The binder covered a surface made mostly of loops, with some helix and strand, on a DUF3783 domain-containing protein from Lachnospiraceae. This surface offered hydrophobic side chains, small polar groups and exposed backbone to a helical minibinder of 86 residues.

Target sequence, possibly one domain of the protein: MGQTVLCFRLSKEKEQAVEIVCRKLGIRQRKVTGGEYNQKLGYLAGIAGFNKEPGASVKGALSGEMLVFSGIDSDGVDAFLAAYKQTGAAPIGLKAVLTPHNVFWSVEQLYQELMKEHVMFQKGF

Starting binder sequence: SMSKKEKTKKAVKELSKAARKMGKGDSEAVKEFEKVLKQYDEEESPLVHKFALDLLNAGQDGDLSDEEFEKKIDELEKKYLELADE

Predicted structure:
Amino acid sequence: MGQTVLCFRLSKEKEQAVEIVCRKLGIRQRKVTGGEYNQKLGYLAGIAGFNKEPGASVKGALSGEMLVFSGIDSDGVDAFLAAYKQTGAAPIGLKAVLTPHNVFWSVEQLYQELMKEHVMFQKGF
Amino acid sequence: SMSKKEKTKKAVKELSKAARKMGKGDSEAVKEFEKVLKQYDEEESPLVHKFALDLLNAGQDGDLSDEEFEKKIDELEKKYLELADE
């Protein structure tokens, strides 16, 4: 039931493409603002029991865009990405699925982990 | 020493207890849930992690009333206790 896509720092074009796909597939879209990057992913996904953390994220906490899929299985992610591609918008490189491990992480922590994986892949390690 | 079935059942009951507290707005319940789950490696205890994910998803976006959420936890707990016996 709780299918949600969290959007971080998307351009207007990409954000509109995600909005179209979410509407088509019946997925909730959450446009996460820059002040929320210190919050836990579980809080941003609207999961019961996750409380808002005090304070706001620091300037420059994220340097790029990201998508996070919550409550969406692998088939659902594949369907989302196929529909997104059909919009003609440029690909979003950093994507993650919300898991019992990363649900407790802040946006900043997840972003840094995804960046580590991306850099390692490009260097051929 | 506890068997894998007993460990899984214990985890299911502990996570259910924490999830009920999370649904009631207990400010420490998420920490309790996380602490319990960290005791169980995903590769060794995949049912525990599957159950945890189902509980978290059931609590998303207030889609269920408090009563419906309690009922869903009961259903999921029963399902996973049965799976643990297989």

All structures were computed, and every verdict on binding came from scoring a predicted interface, with nothing measured. Each variant was made from the current lead, meaning the best design up to that point.

## Variant 1: Gln60Asn

Gln60, on the binder's third helix, hydrogen-bonded to target Thr4, Ser70 and the Ala45 backbone, and lay against Ile47. With the swap to asparagine, predicted affinity fell. Asn60 retained only target Ile47 and Ser70, while neighbouring binder Asp61 lost its salt bridge and backbone hydrogen bond. The shorter amide probably could not span all of glutamine's partners.

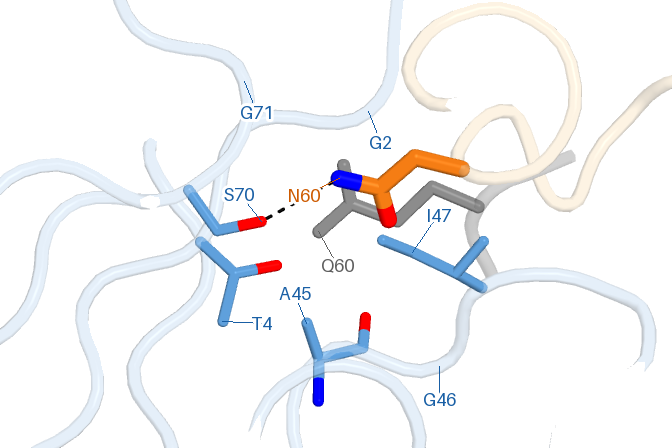
Gln60Asn near target Thr4, Ala45, Ile47 and Ser70, with the old side chain gray, the new one orange and target residues blue. Only one of the repeated predictions is pictured each time, with dashes for its possible hydrogen bonds; the text follows the consensus of the predictions, so the two can differ.

## Variant 2: Leu56Met

Leu56, also on the third helix, rested against target Ile47 and Pro100. The methionine variant was inferior by the score. Met56 reached target Thr99 and Val103 as well, but binder Asp61 lost the same two bonds. Leucine's compact, branched shape may have suited this hydrophobic patch better than a flexible chain did.

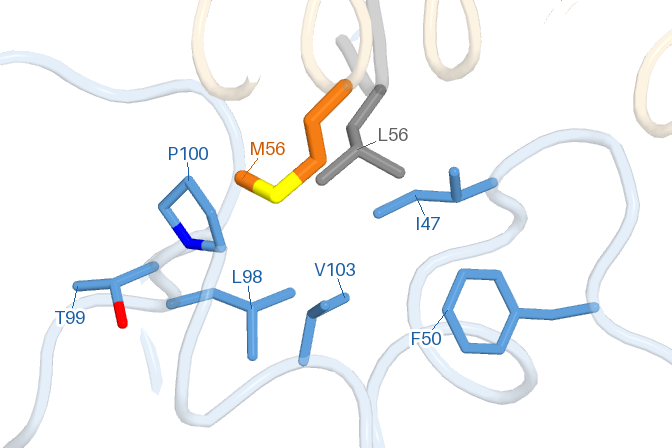
Leu56Met among target Ile47, Thr99, Pro100 and Val103.

## Variant 3: Glu34Ala + Leu56Tyr

Glu34, on the binder's second helix, leaned on target Phe104, while Leu56 met target Ile47 and Pro100. Computed binding went down sharply. The model could not place this binder reliably, so its contacts were unknown. Tyrosine may have crowded the patch, or alanine may have left Phe104 less covered, but the two effects could not be separated.

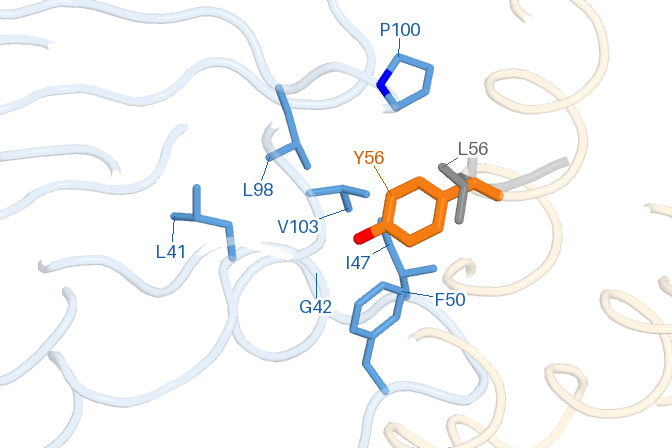
Leu56Tyr, overlaid on the earlier design's pose, near target Ile47, Phe50, Pro100 and Val103.

## Variant 4: Val30Trp + Asp61Tyr

On the second helix, Val30 nestled against target Gly49, Phe50 and Phe104. Binder loop residue Asp61 formed a salt bridge with target Arg28 and hydrogen bonds with Thr4 and the Gly46 backbone. By the model, the variant was far less likely to bind.

Trp30 traded target Gly49 for Lys40, Tyr61 had no salt bridge, and both binder positions 60 and 61 lost their hydrogen bonds to target Thr4. One or both large rings probably disturbed the fit.

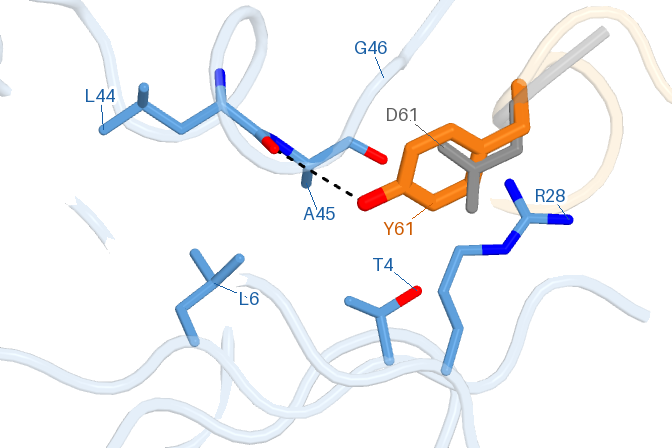
Asp61Tyr beside target Thr4, Arg28, Ala45 and Gly46.

## Variant 5: Gln60Met

This swap removed the binder amide that bonded to target Thr4, Ser70 and Ala45, while roughly preserving side-chain length. Computed binding went down. Met60 touched target Ile47 and Ser70 without hydrogen bonds, and binder Asp61 again lost its bonds to target Arg28 and Gly46. Together with the asparagine result, this suggested that the position needed both reach and polarity.

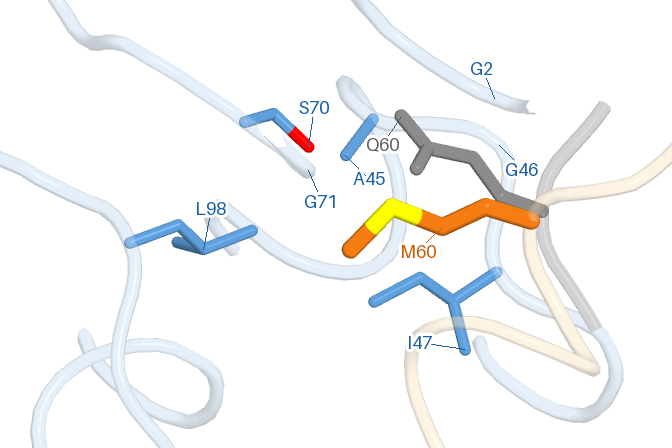
Gln60Met next to target Ala45, Ile47 and Ser70.

## Variant 6: Met22Leu

From the binder's first helix, Met22 lay along target Ala48, Gly49 and Phe50, with a hydrogen bond between its backbone and that of Gly49. Predicted affinity fell with leucine. Leu22 still touched Ala48 and Gly49 but lost Phe50 and the hydrogen bond. An unbranched chain may have followed this target loop more easily.

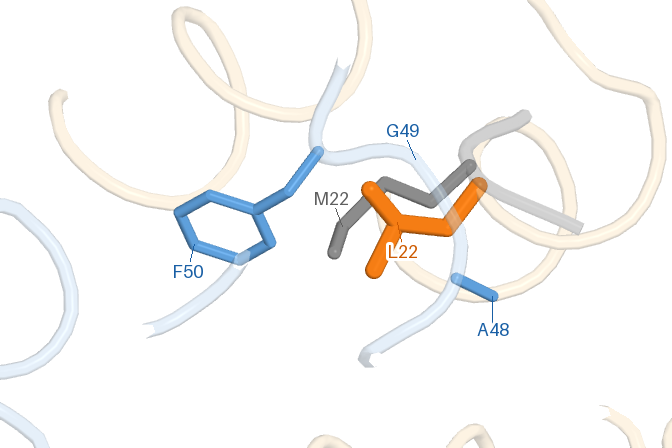
Met22Leu alongside target Ala48, Gly49 and Phe50.

## Variant 7: Ala18Leu + Phe33Met

Ala18, on the first helix, had no lasting contact with the target, whereas Phe33, on the second, met target Phe104. The pair proved superior by the score and became the current lead.

Leu18 stayed off the interface, and Met33 kept the Phe104 contact. Binder Leu37 now reached Phe104 too, and binder Ser27 hydrogen-bonded to target Asn51, although Met22 lost its packing against target Ala48 and Gly49. The helices may have settled differently around Phe104, but neither swap was tested alone.

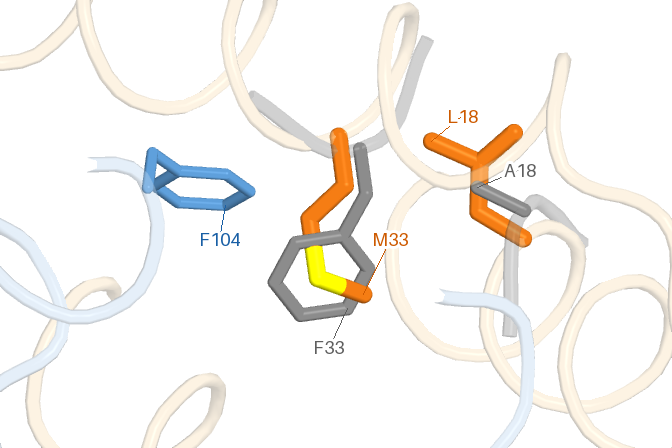
Ala18Leu + Phe33Met, shown with target Phe104.

## Variant 8: Glu34Ile

Isoleucine replaced the second-helix glutamate that flanked target Phe104. Predicted affinity fell steeply relative to the new lead. No dependable binding arrangement emerged, leaving no contacts to explain the drop. Isoleucine branches close to the backbone, which may have been awkward at this spot on the helix.

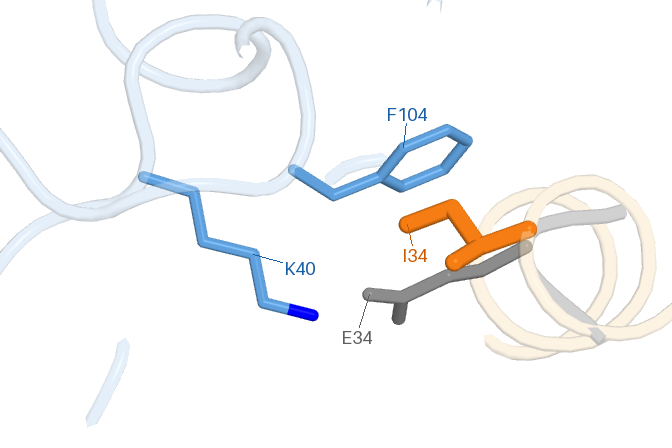
Glu34Ile, superimposed on the earlier design's pose, near target Lys40 and Phe104.

## Variant 9: Val30Thr + Met33Ile

Binder Val30 and Met33 both touched target Phe104, and Val30 also met Gly49 and Phe50. The result was far inferior by the score. Thr30 hydrogen-bonded to the target Gly49 backbone, and both new residues still reached Phe104. However, binder Leu37 lost that ring, and Gln60 lost its bonds to target Thr4 and Ala45. A hydroxyl in a hydrophobic cluster, or a stiffer chain at position 33, may have shifted the binder.

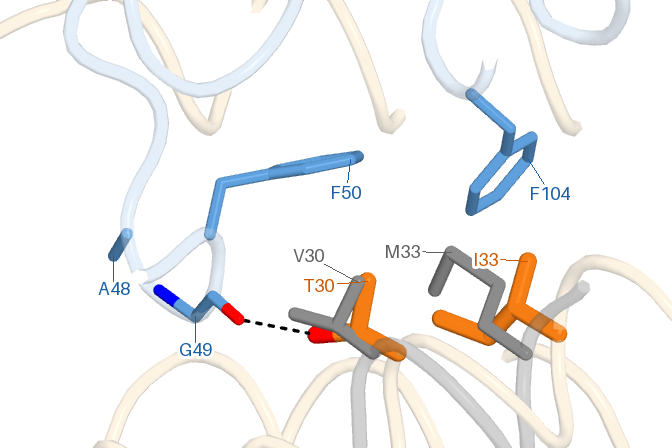
Val30Thr + Met33Ile facing target Gly49, Phe50 and Phe104.

## Variant 10: His49Phe

His49, on the binder's third helix, only grazed target Pro100 and His101. Computed binding went up with phenylalanine, and the swap was carried forward. Phe49 settled against both residues, and binder Ala52 also gained contact with Pro100. Aromatic rings often stack well on proline and histidine, so the larger, less polar ring probably firmed up a loose edge.

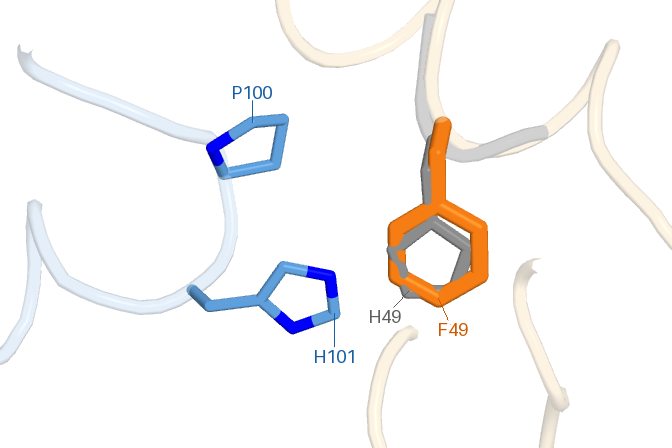
His49Phe beside target Pro100 and His101.

## Variant 11: Asp61Glu

In the current lead, loop residue Asp61 formed salt bridges with target Arg28 and Arg30 and a backbone hydrogen bond with Gly46. Lengthening it left predicted affinity about level, and the swap was not kept. Glu61 held on to Gly46 but made neither salt bridge, while binder Leu56 gained contact with target Pro100. The charge pairs may have contributed little, as is common near solvent.

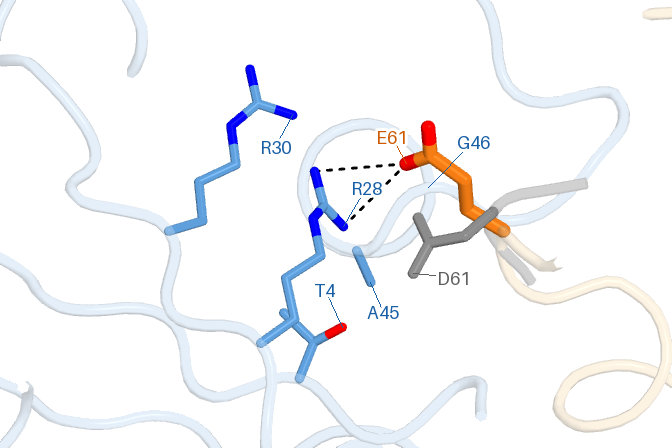
Asp61Glu near target Arg28, Arg30 and Gly46.

## Variant 12: Ser27Asn + Asp63His

Ser27, on the second helix, hydrogen-bonded to target Asn51, and Asp63, in a binder loop, paired with target Arg28. By the model, this variant was about as likely to bind as the current lead, which stayed in place. Asn27 still touched Asn51 but bonded to the target Gly49 backbone, and His63 merely brushed target Met1. One hydrogen bond may have replaced another, and an Arg28 salt bridge again seemed dispensable.

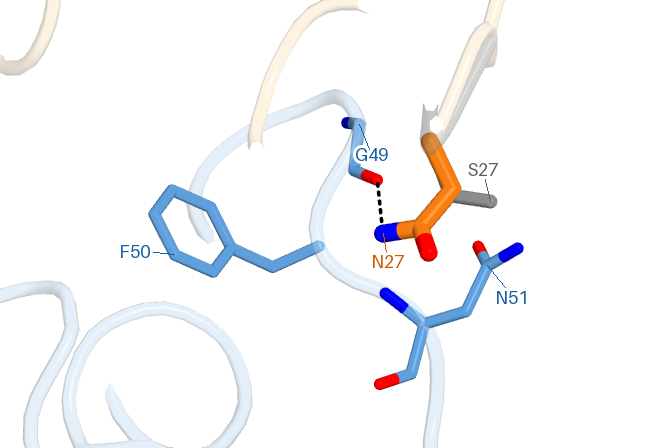
Ser27Asn next to target Gly49, Phe50 and Asn51.

## Variant 13: Met22Ile + Phe49Gln

Binder Met22 supplied a backbone hydrogen bond to target Gly49, and binder Phe49 covered target Pro100 and His101. Computed binding went down by a wide margin. Ile22 touched only target Ala48, while Gln49 exchanged the ring's packing for a hydrogen bond to His101. Either swap could have mattered: both branched replacements at position 22 lost the backbone bond, and both polar residues at position 49 packed poorly.

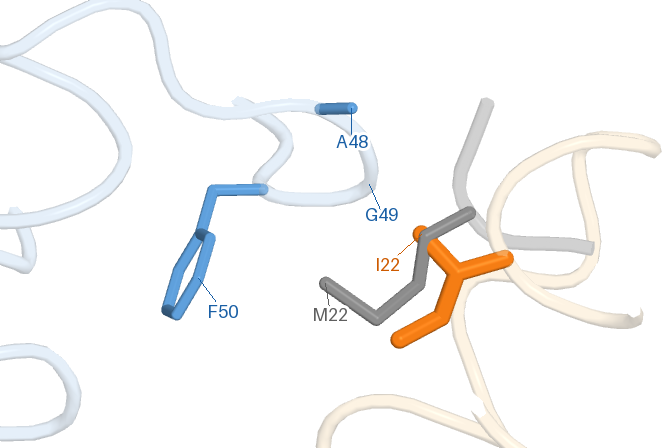
Met22Ile alongside target Ala48, Gly49 and Phe50.

## Variant 14: Glu34Trp + Phe49Trp

Tryptophans replaced binder Glu34, beside target Phe104, and binder Phe49, against target Pro100 and His101. The model rated the variant much less likely to bind. Both rings kept those partners, and Trp34 added His101. Elsewhere, binder Met22 lost its backbone bond and Met33 lost target Phe104, suggesting that the extra bulk pushed other parts of the interface apart.

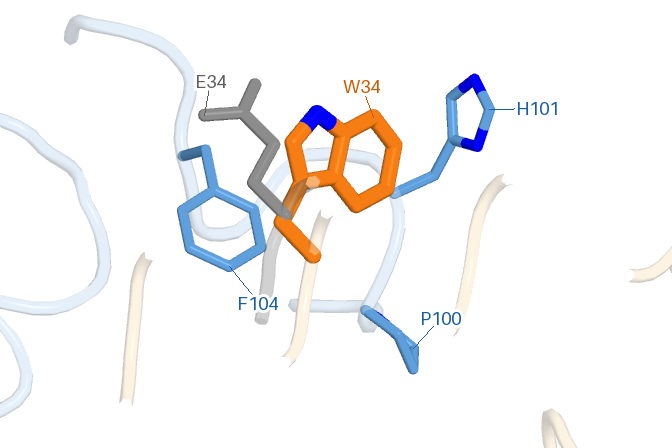
Glu34Trp near target Pro100, His101 and Phe104.

## Variant 15: Glu34Leu + Asn57Leu

Binder Glu34 bordered target Phe104, while Asn57, on the third helix, scarcely reached target Gly71. Computed binding was essentially unchanged, so neither swap was retained. Leu34 kept Phe104 and Leu57 closed on Gly71, but binder Ala52 lost target Pro100. Unless the swaps offset each other, position 34 did not need a charge, and isoleucine's problem was more likely its shape.

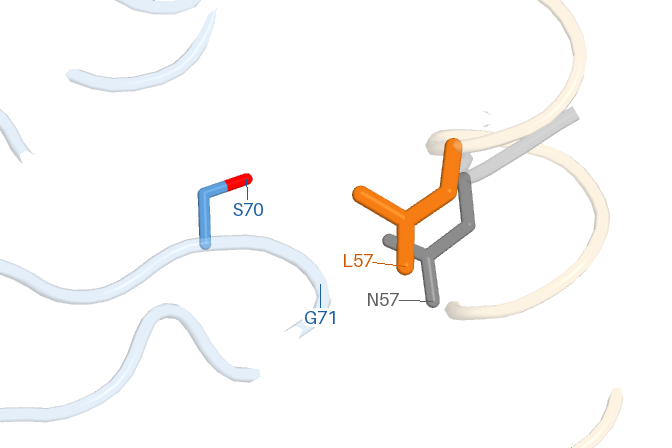
Asn57Leu beside target Ser70 and Gly71.

## Variant 16: Gly59Leu

Gly59, near the end of the third helix, met the target only through a backbone hydrogen bond with Ala48. Predicted affinity rose with leucine, making this variant the current lead. Leu59 kept the bond and added packing against target Ile47 and Ala48. Binder Leu56 gained target Pro100, although Gln60 lost its hydrogen bond to target Ala45, and Asp61 its bonds to target Arg28 and Gly46. The newly covered hydrophobic surface probably outweighed those losses.

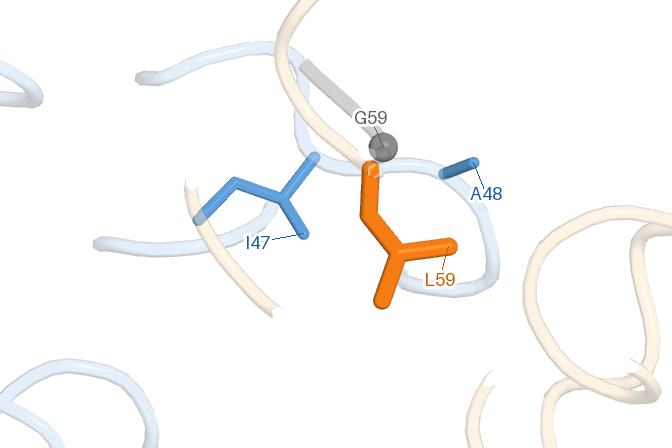
Gly59Leu against target Ile47 and Ala48.

## The final design and what the predictions favored

The best design carried Ala18Leu + Phe33Met + His49Phe + Gly59Leu. It was far superior to the start by the score, and its interface was predicted with confidence.

Final binder sequence: SMSKKEKTKKAVKELSKLARKMGKGDSEAVKEMEKVLKQYDEEESPLVFKFALDLLNALQDGDLSDEEFEKKIDELEKKYLELADE

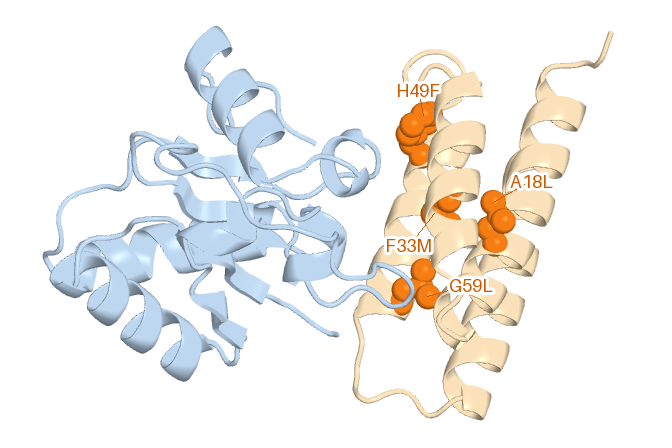
The whole final complex, with the target pale blue, the binder pale orange and the side chains that differ from the start as orange spheres.

The predictions favored well-fitted hydrophobic cover over target Ile47, Phe50, Pro100 and Phe104. Binder Val30, Met33, Glu34 and Leu37 surrounded Phe104, although the gain with Met33 was seen only alongside Leu18. On the third helix, the preferred side chains were phenylalanine at 49, against target His101, and leucines at 56 and 59, against target Ile47. Both single swaps that raised predicted affinity added nonpolar packing where there had been little.

Among polar contacts, the model favored a long amide at binder position 60, able to reach target Thr4 and Ser70. It also favored designs that kept the backbone bond from unbranched Met22 to target Gly49, whereas salt bridges to target Arg28 appeared optional.

The swaps to avoid, by these predictions, were a shorter or nonpolar residue at binder position 60, a branched one at 22, methionine at 56 and isoleucine at 34. Every variant that introduced tryptophan or tyrosine was also far inferior by the score, as was Val30Thr + Met33Ile, though that evidence came only from paired swaps.